# Mutations in a minibinder against an HPr family phosphocarrier protein

Target, the HPr family protein of Domibacillus sp. DTU_2020_1001157_1_SI_ALB_TIR_016: MVEKKVIVQLQNGLQARGAAHFVQKASNFESNITIVLKQRKFIAAKSIMGVMASAIKKGEEVMLVADGSNEQKSEAALEAFLLNQE

Starting minibinder, 91 residues: SLLEKIEKIFEKLAKLVKEGGEDSEKLIEKNKKELDKLLVKVVIEIEEKGVKVDFSEIEEKLDELEEMEGVPEDLLEFKKNFRKLIKQVEN

The predicted pose of the binder on its target:
Amino acid sequence: MVEKKVIVQLQNGLQARGAAHFVQKASNFESNITIVLKQRKFIAAKSIMGVMASAIKKGEEVMLVADGSNEQKSEAALEAFLLNQE
Amino acid sequence: SLLEKIEKIFEKLAKLVKEGGEDSEKLIEKNKKELDKLLVKVVIEIEEKGVKVDFSEIEEKLDELEEMEGVPEDLLEFKKNFRKLIKQVEN
Repeated sequence: MVEKKVIVQLQNGLQARGAAHFVQKASNFESNITIVLKQRKFIAAKSIMGVMASAIKKGEEVMLVADGSNEQKSEAALEAFLLNQE
Repeated sequence: SLLEKIEKIFEKLAKLVKEGGEDSEKLIEKNKKELDKLLVKVVIEIEEKGVKVDFSEIEEKLDELEEMEGVPEDLLEFKKNFRKLIKQVEN
């Protein structure tokens, strides 16, 4: 299991296009991927409705949790996406 | 089409809510997951192609679902999140 805090740098956060691409990328990995927010809120990274409902904005700190085969690879890829490095 | 598939899923959800029972609850969750997959594809297609999509028939199905008795709270929340998604992609 890999856990890492990430400050979102996507200009529009995880809305519409950003959320859809994030979810699509997360869905390509076998690992279970969770976004952890304040107050113990857990969001399945593979669910577009959960991700979009979270209204995660640029500058917001989240924790990526990846658990499974390729957990390091999936965390690194999704982190890079959130940091606007793709 | 993806929109036709989504419409059919909402029709199934409405029927399953009417039927009720433990088996219906499991099928509702299965259809919610399938709908989630289709919505990823729809959102990406709209954003990449810049096309305007007419959700009016799907919104009618959502309104019908809201008016039903015995709708589980998690399905009401699901519907609320779906309307938020529509609003984000239309703007």

The site comprised two helical stretches of the target and their adjoining loops. One presented A16, R17, A20, H21, V23 and Q24. The other ran from the loop residues K46 and S47 into a largely nonpolar patch of I48, M49, M52 and A53. Binder helix 2 lay across both, while helix 4 reached the nonpolar patch and A16.

All structures and effects reported here were predicted by a structural model and, though plausible, remain untested. Each mutant was made from the best design so far, called the template.

## The edge at target A16, R17 and H21

I46A was predicted to improve binding. Neither side chain at this helix 2 position had a stable contact with the target, and elsewhere binder D36 stopped packing against target M49. The contacts did not explain the gain. This mutant became the template.

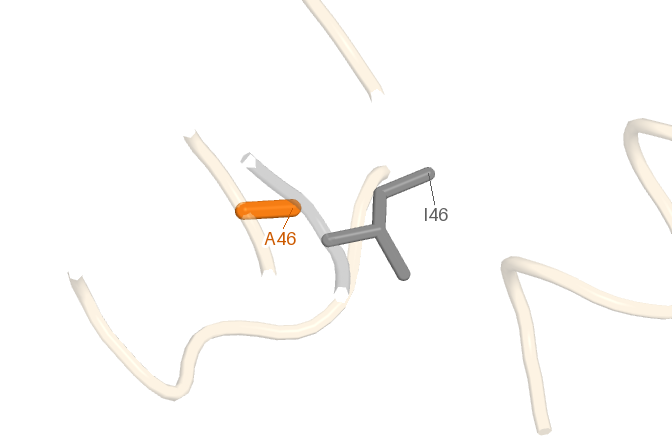
I46A, with no target residue near enough to draw; close-ups show old side chains in gray, new ones in orange and target residues in blue. Throughout, dashed lines are the polar contacts of just the one model drawn; the text counts only contacts that most of the models share.

With Q88N, in helix 4, computed binding went down. Glutamine had hydrogen-bonded to the backbone of target A16 and rested against M52. Asparagine touched both residues but made no hydrogen bond, probably because its amide sits one methylene closer to the main chain. Q88 was retained.

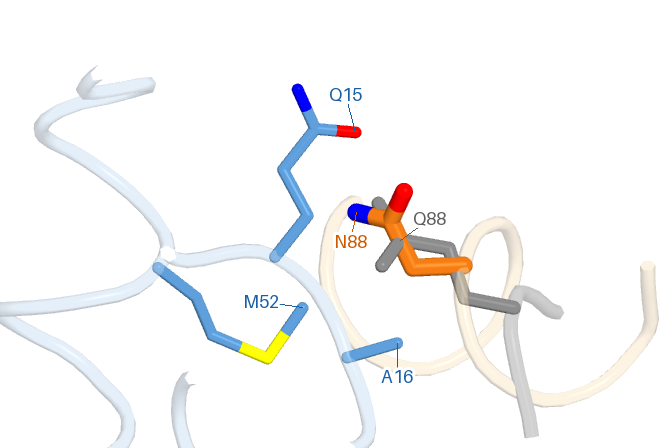
Q88N beside target Q15, A16 and M52.

E47A, in helix 2, was expected to hurt binding. Glutamate had lain against target R17 and H21 and hydrogen-bonded to H21. Alanine still touched R17 and bonded to it through the binder backbone, but lost H21, suggesting that a polar group reaching the histidine was useful. The template kept E47.

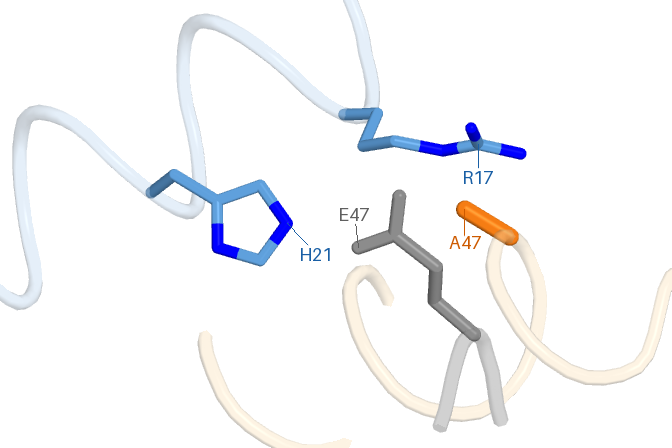
E47A with target R17 and H21.

The combination of E47D, D63S and V71T was computed to be unfavorable. D47 formed a salt bridge with target R17 but gave up H21. S63, in helix 3, only grazed target A53, and the loop residue T71 made no lasting contact. The pose also shifted: binder V43 and F55 picked up target A16 and M52, respectively, while binder F78 and F82 left M49 and L85 left I48. No single mutation could be blamed, and none was kept.

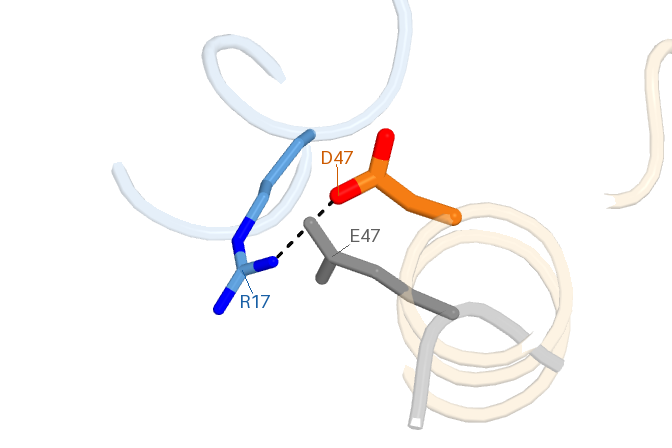
E47D near target R17, with the old binder superimposed on the new pose.

Computed binding fell sharply with I44N, E47H and N91S. Binder I44 had covered target A20, H21 and Q24, whereas asparagine offered only a hydrogen bond to Q24. H47 touched and hydrogen-bonded to target R17 but not H21, and terminal position 91 had no stable contact either way. The new polar bonds may have been poor compensation for the lost packing. The mutant was discarded.

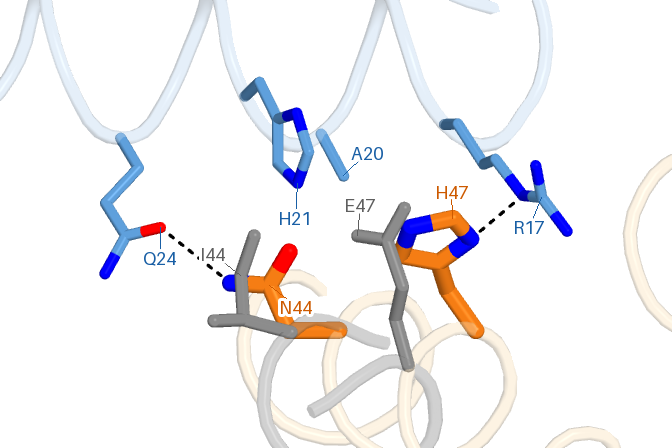
I44N and E47H opposite target R17, A20, H21 and Q24.

For I44Y, E47K and Q88K together, the predicted effect was negative. Y44 kept the partners of isoleucine, but K47 lay against target A16 and R17 without bonding to H21, and K88 touched M52 without bonding to the A16 backbone. A new salt bridge from binder E48 to target R17 evidently did not make up the difference. The lost hydrogen bonds and the positive charge added near the arginine were both plausible causes. The template was unchanged.

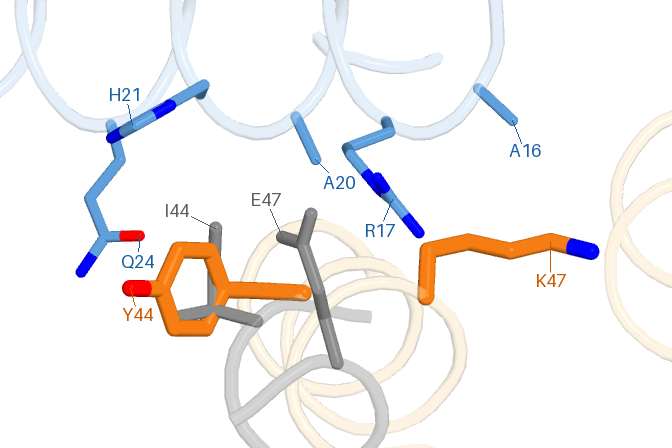
I44Y and E47K with target A16, R17, A20, H21 and Q24.

## The center around target A20 and I48

V40L, V43I and Q47's introduction by E47Q, all in helix 2, were together computed to be favorable. L40 kept valine's contacts with target V23 and I48 and also reached A20. I43 only brushed target A20 and I48, where valine had packed against A20. Q47 preserved the contact with target R17 and the hydrogen bond to H21, so neither required a negative charge. All three mutations entered the template.

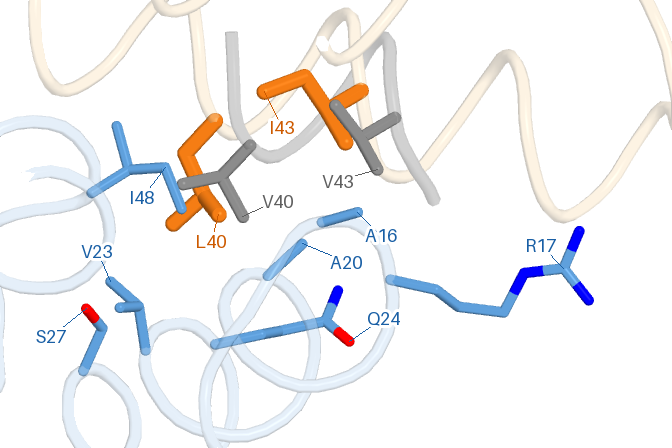
V40L and V43I among target residues including A20, V23 and I48.

The reversion L40V was predicted to impair binding. Valine touched target V23, Q24 and I48 but no longer A20, although binder D36 gained contact with I48. This isolated one part of the preceding mutant and suggested that the longer leucine better filled the nonpolar space between target A20, V23 and I48. L40 stayed.

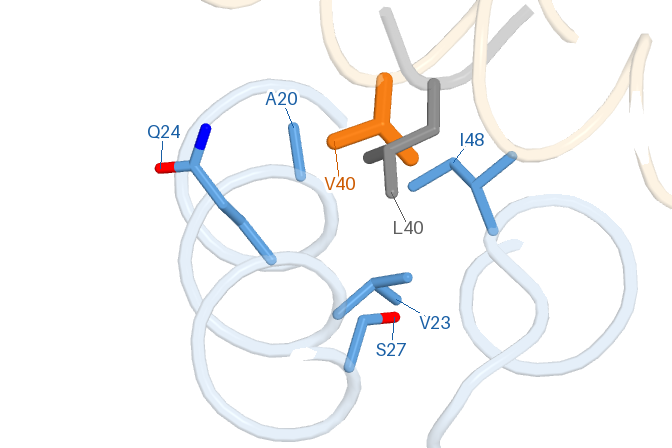
L40V with target A20, V23, Q24, S27 and I48.

A mutant carrying L39W, Q47F and L85M lowered computed binding. W39, despite its size, touched only target I48, as leucine had. F47 lay against target A16 and R17, but its ring could not replace the hydrogen bond to H21. In helix 4, M85 held target M49 and M52 and lost I48. These losses may have outweighed the packing and backbone hydrogen bond that binder Q88 gained with target A16. The mutations were dropped.

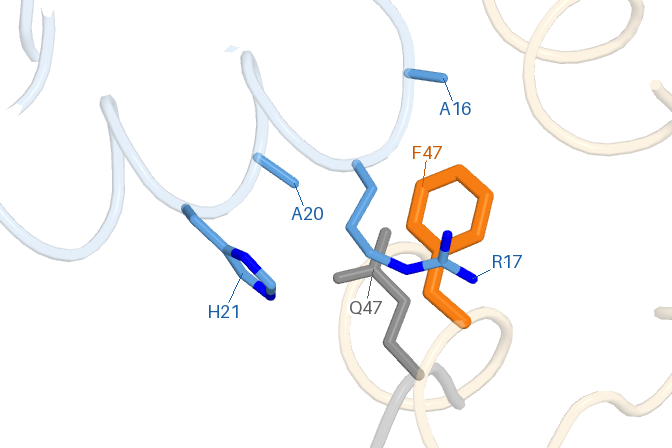
Q47F beside target A16, R17, A20 and H21.

D36N, I44F and F78Y were expected to hurt binding substantially. Binder D36 had hydrogen-bonded to target S47 and the backbone of I48 and M49, at the start of a helix, where exposed NH groups typically suit a carboxylate. N36 bonded to the backbone of K46 and I48 instead. F44 added target H21 to A20 and Q24, while binder Q47 lost its bond to H21, and Y78 stayed against M49. Binder I43 and N81 gained contacts with the nonpolar patch. Loss of the carboxylate was a plausible cause, though it was not isolated, and the template stood.

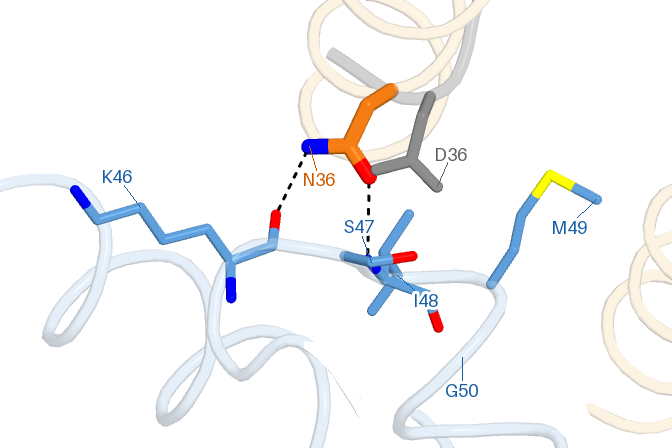
D36N next to target K46, S47, I48, M49 and G50.

I44L left computed binding essentially unchanged. Leucine packed against target A20 and Q24 just as isoleucine had, consistent with either aliphatic shape fitting here. Binder Q47 lost its hydrogen bond to target H21, so that bond did not appear indispensable. The template kept I44.

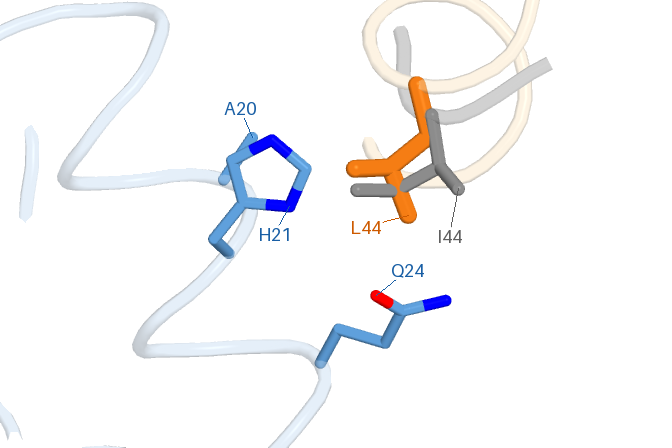
I44L facing target A20, H21 and Q24.

The predicted effect of L40I, F82V and L85Y was strongly negative. In the template, L40 had contacted target A20, V23 and I48, F82 had contacted M49, and L85 had contacted I48, M49 and M52. The mutant could not be placed reliably on the target, so its contacts could not be read. Reshaping three nonpolar side chains at once may have spoiled the fit. It was not carried forward.

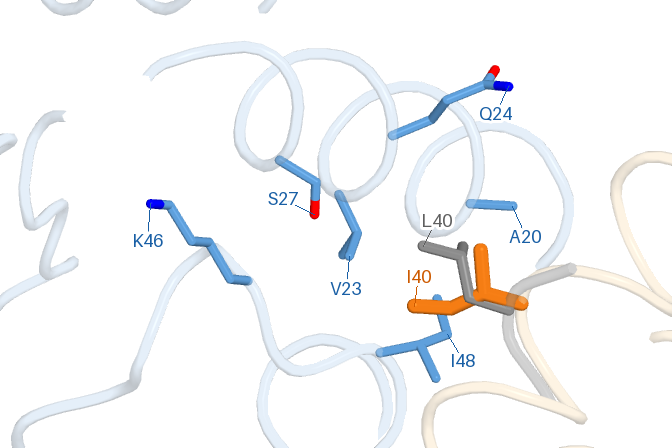
L40I with target residues including A20, V23 and I48.

## Target M49 and M52 and the surrounding interface

With L39F, Q47D and N81A, computed binding went up. Where L39 had reached only target I48, the phenyl ring spanned I48, M49 and M52, and flexible methionine side chains generally pack well against aromatic rings. D47 added a salt bridge with target R17 while keeping the hydrogen bond to H21, a pairing the earlier aspartate mutant had lacked. A81 gave up a marginal contact with target M49.

Elsewhere, binder I43 settled against target I48 and M52 and Q88 bonded to the A16 backbone, while L85 lost I48. Broader packing and charge pairing probably both contributed, but their shares could not be separated. This mutant became the template.

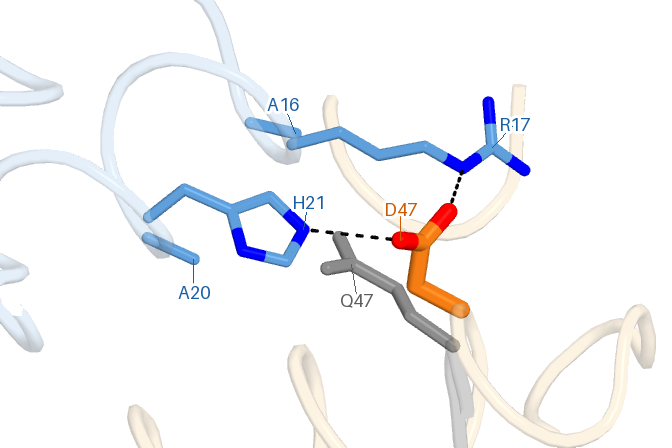
Q47D with target A16, R17, A20 and H21.

K12R, K49P and E90T were computed to be highly unfavorable. These positions, in helices 1, 2 and 4, had no persistent target contact before or after. Nevertheless, binder F39 lost target I48 and M52, and I43 lost M52. Proline lacks the backbone NH used in helical hydrogen bonding, so P49 may have distorted helix 2 and displaced its contact residues. None of the three was adopted.

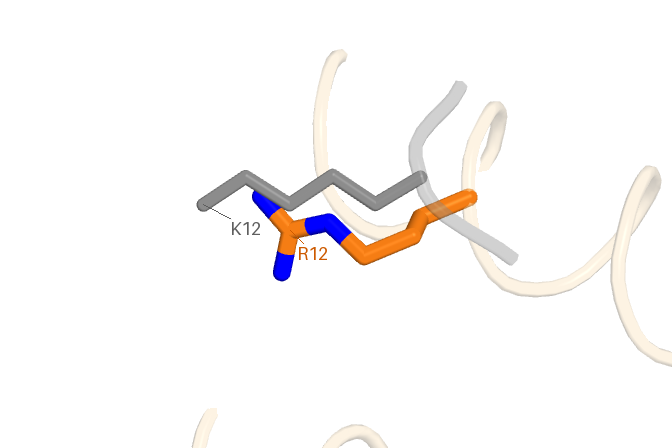
K12R, with no target residue close enough to be shown.

Together, L40V, K41P and I43V were predicted to impair binding. V40 again exchanged target A20 for Q24. V43 touched target R17 and A20 but no longer I48 or M52, and binder F39 lost both methionines. Position 41 had no stable target contact as either residue. The shorter side chains probably loosened the central packing, and the proline may have strained helix 2. The template was retained.

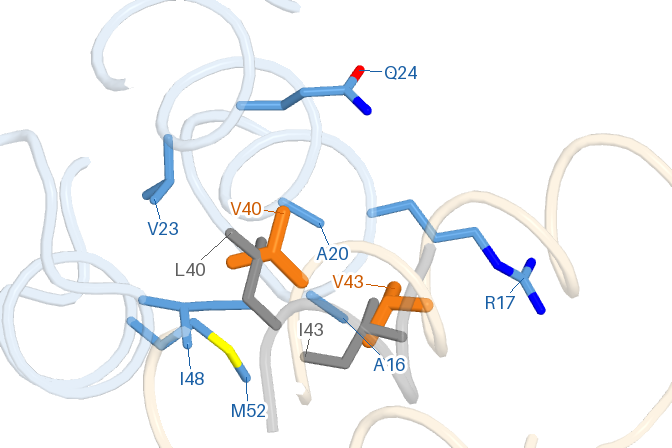
L40V and I43V among target residues including R17, A20, V23, I48 and M52.

Computed binding dropped steeply with I43A, F78Q and F82Y. Binder I43 had bridged target A20, I48 and M52, whereas alanine scarcely reached A20. Polar Q78 kept only a glancing contact with target M49, against which phenylalanine had packed, while Y82 preserved its own M49 contact. Binder F39 also lost target I48 and M52. The combination appeared to uncover much of the nonpolar patch, and it was set aside.

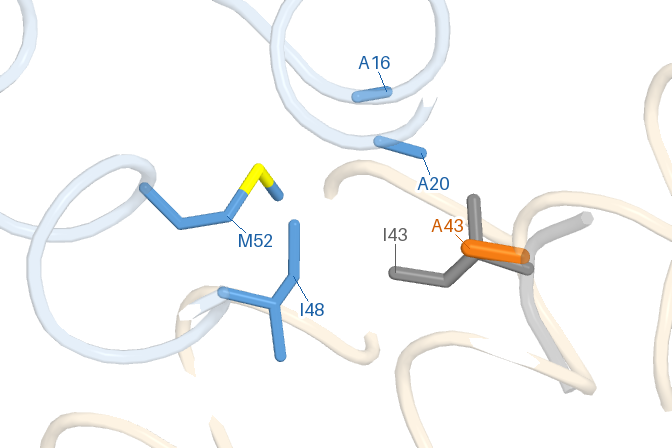
I43A with target A16, A20, I48 and M52.

## The interface as a whole

The best design came from the L39F, Q47D and N81A mutant. Relative to the start it carried L39F, V40L, V43I, I46A, E47D and N81A. Its computed binding was far better, and its interface was predicted with confidence.

Final sequence: SLLEKIEKIFEKLAKLVKEGGEDSEKLIEKNKKELDKLFLKVIIEADEKGVKVDFSEIEEKLDELEEMEGVPEDLLEFKKAFRKLIKQVEN

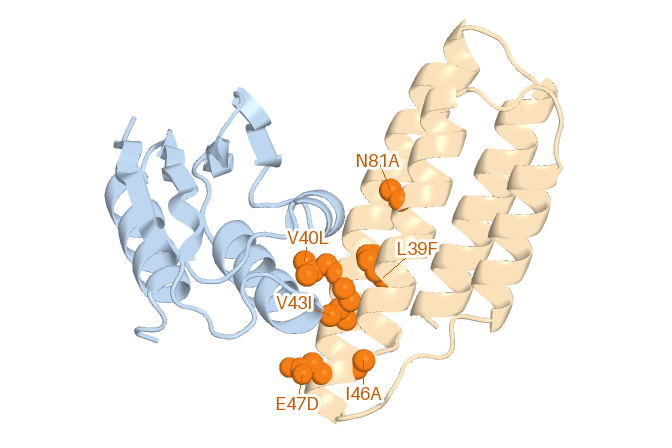
The final complex, with the target in pale blue, the binder in pale orange and side chains that differ from the start as orange spheres.

The predictions favored a continuous hydrophobic face on binder helix 2. This consisted of phenylalanine at 39 across target I48, M49 and M52, leucine at 40 reaching A20, V23 and I48, isoleucine at 43 bridging the two target helices, and isoleucine or leucine at 44 over A20 and Q24. From helix 4, binder F78, F82 and L85 completed the cover of the methionines. Apart from positions 40 and 44, these preferences rested on combined mutations.

Around this face, the predictions favored well-placed polar groups: aspartate at binder position 36 for target S47 and the I48 and M49 backbone, aspartate at 47 when it could engage both R17 and H21, and glutamine at 88 for the A16 backbone. They disfavored shortening L40 or Q88 and placing alanine at 47. They also disfavored combinations that put small or polar residues in the hydrophobic face, lysines near target A16 and R17, or proline in helix 2, even at positions that did not touch the target.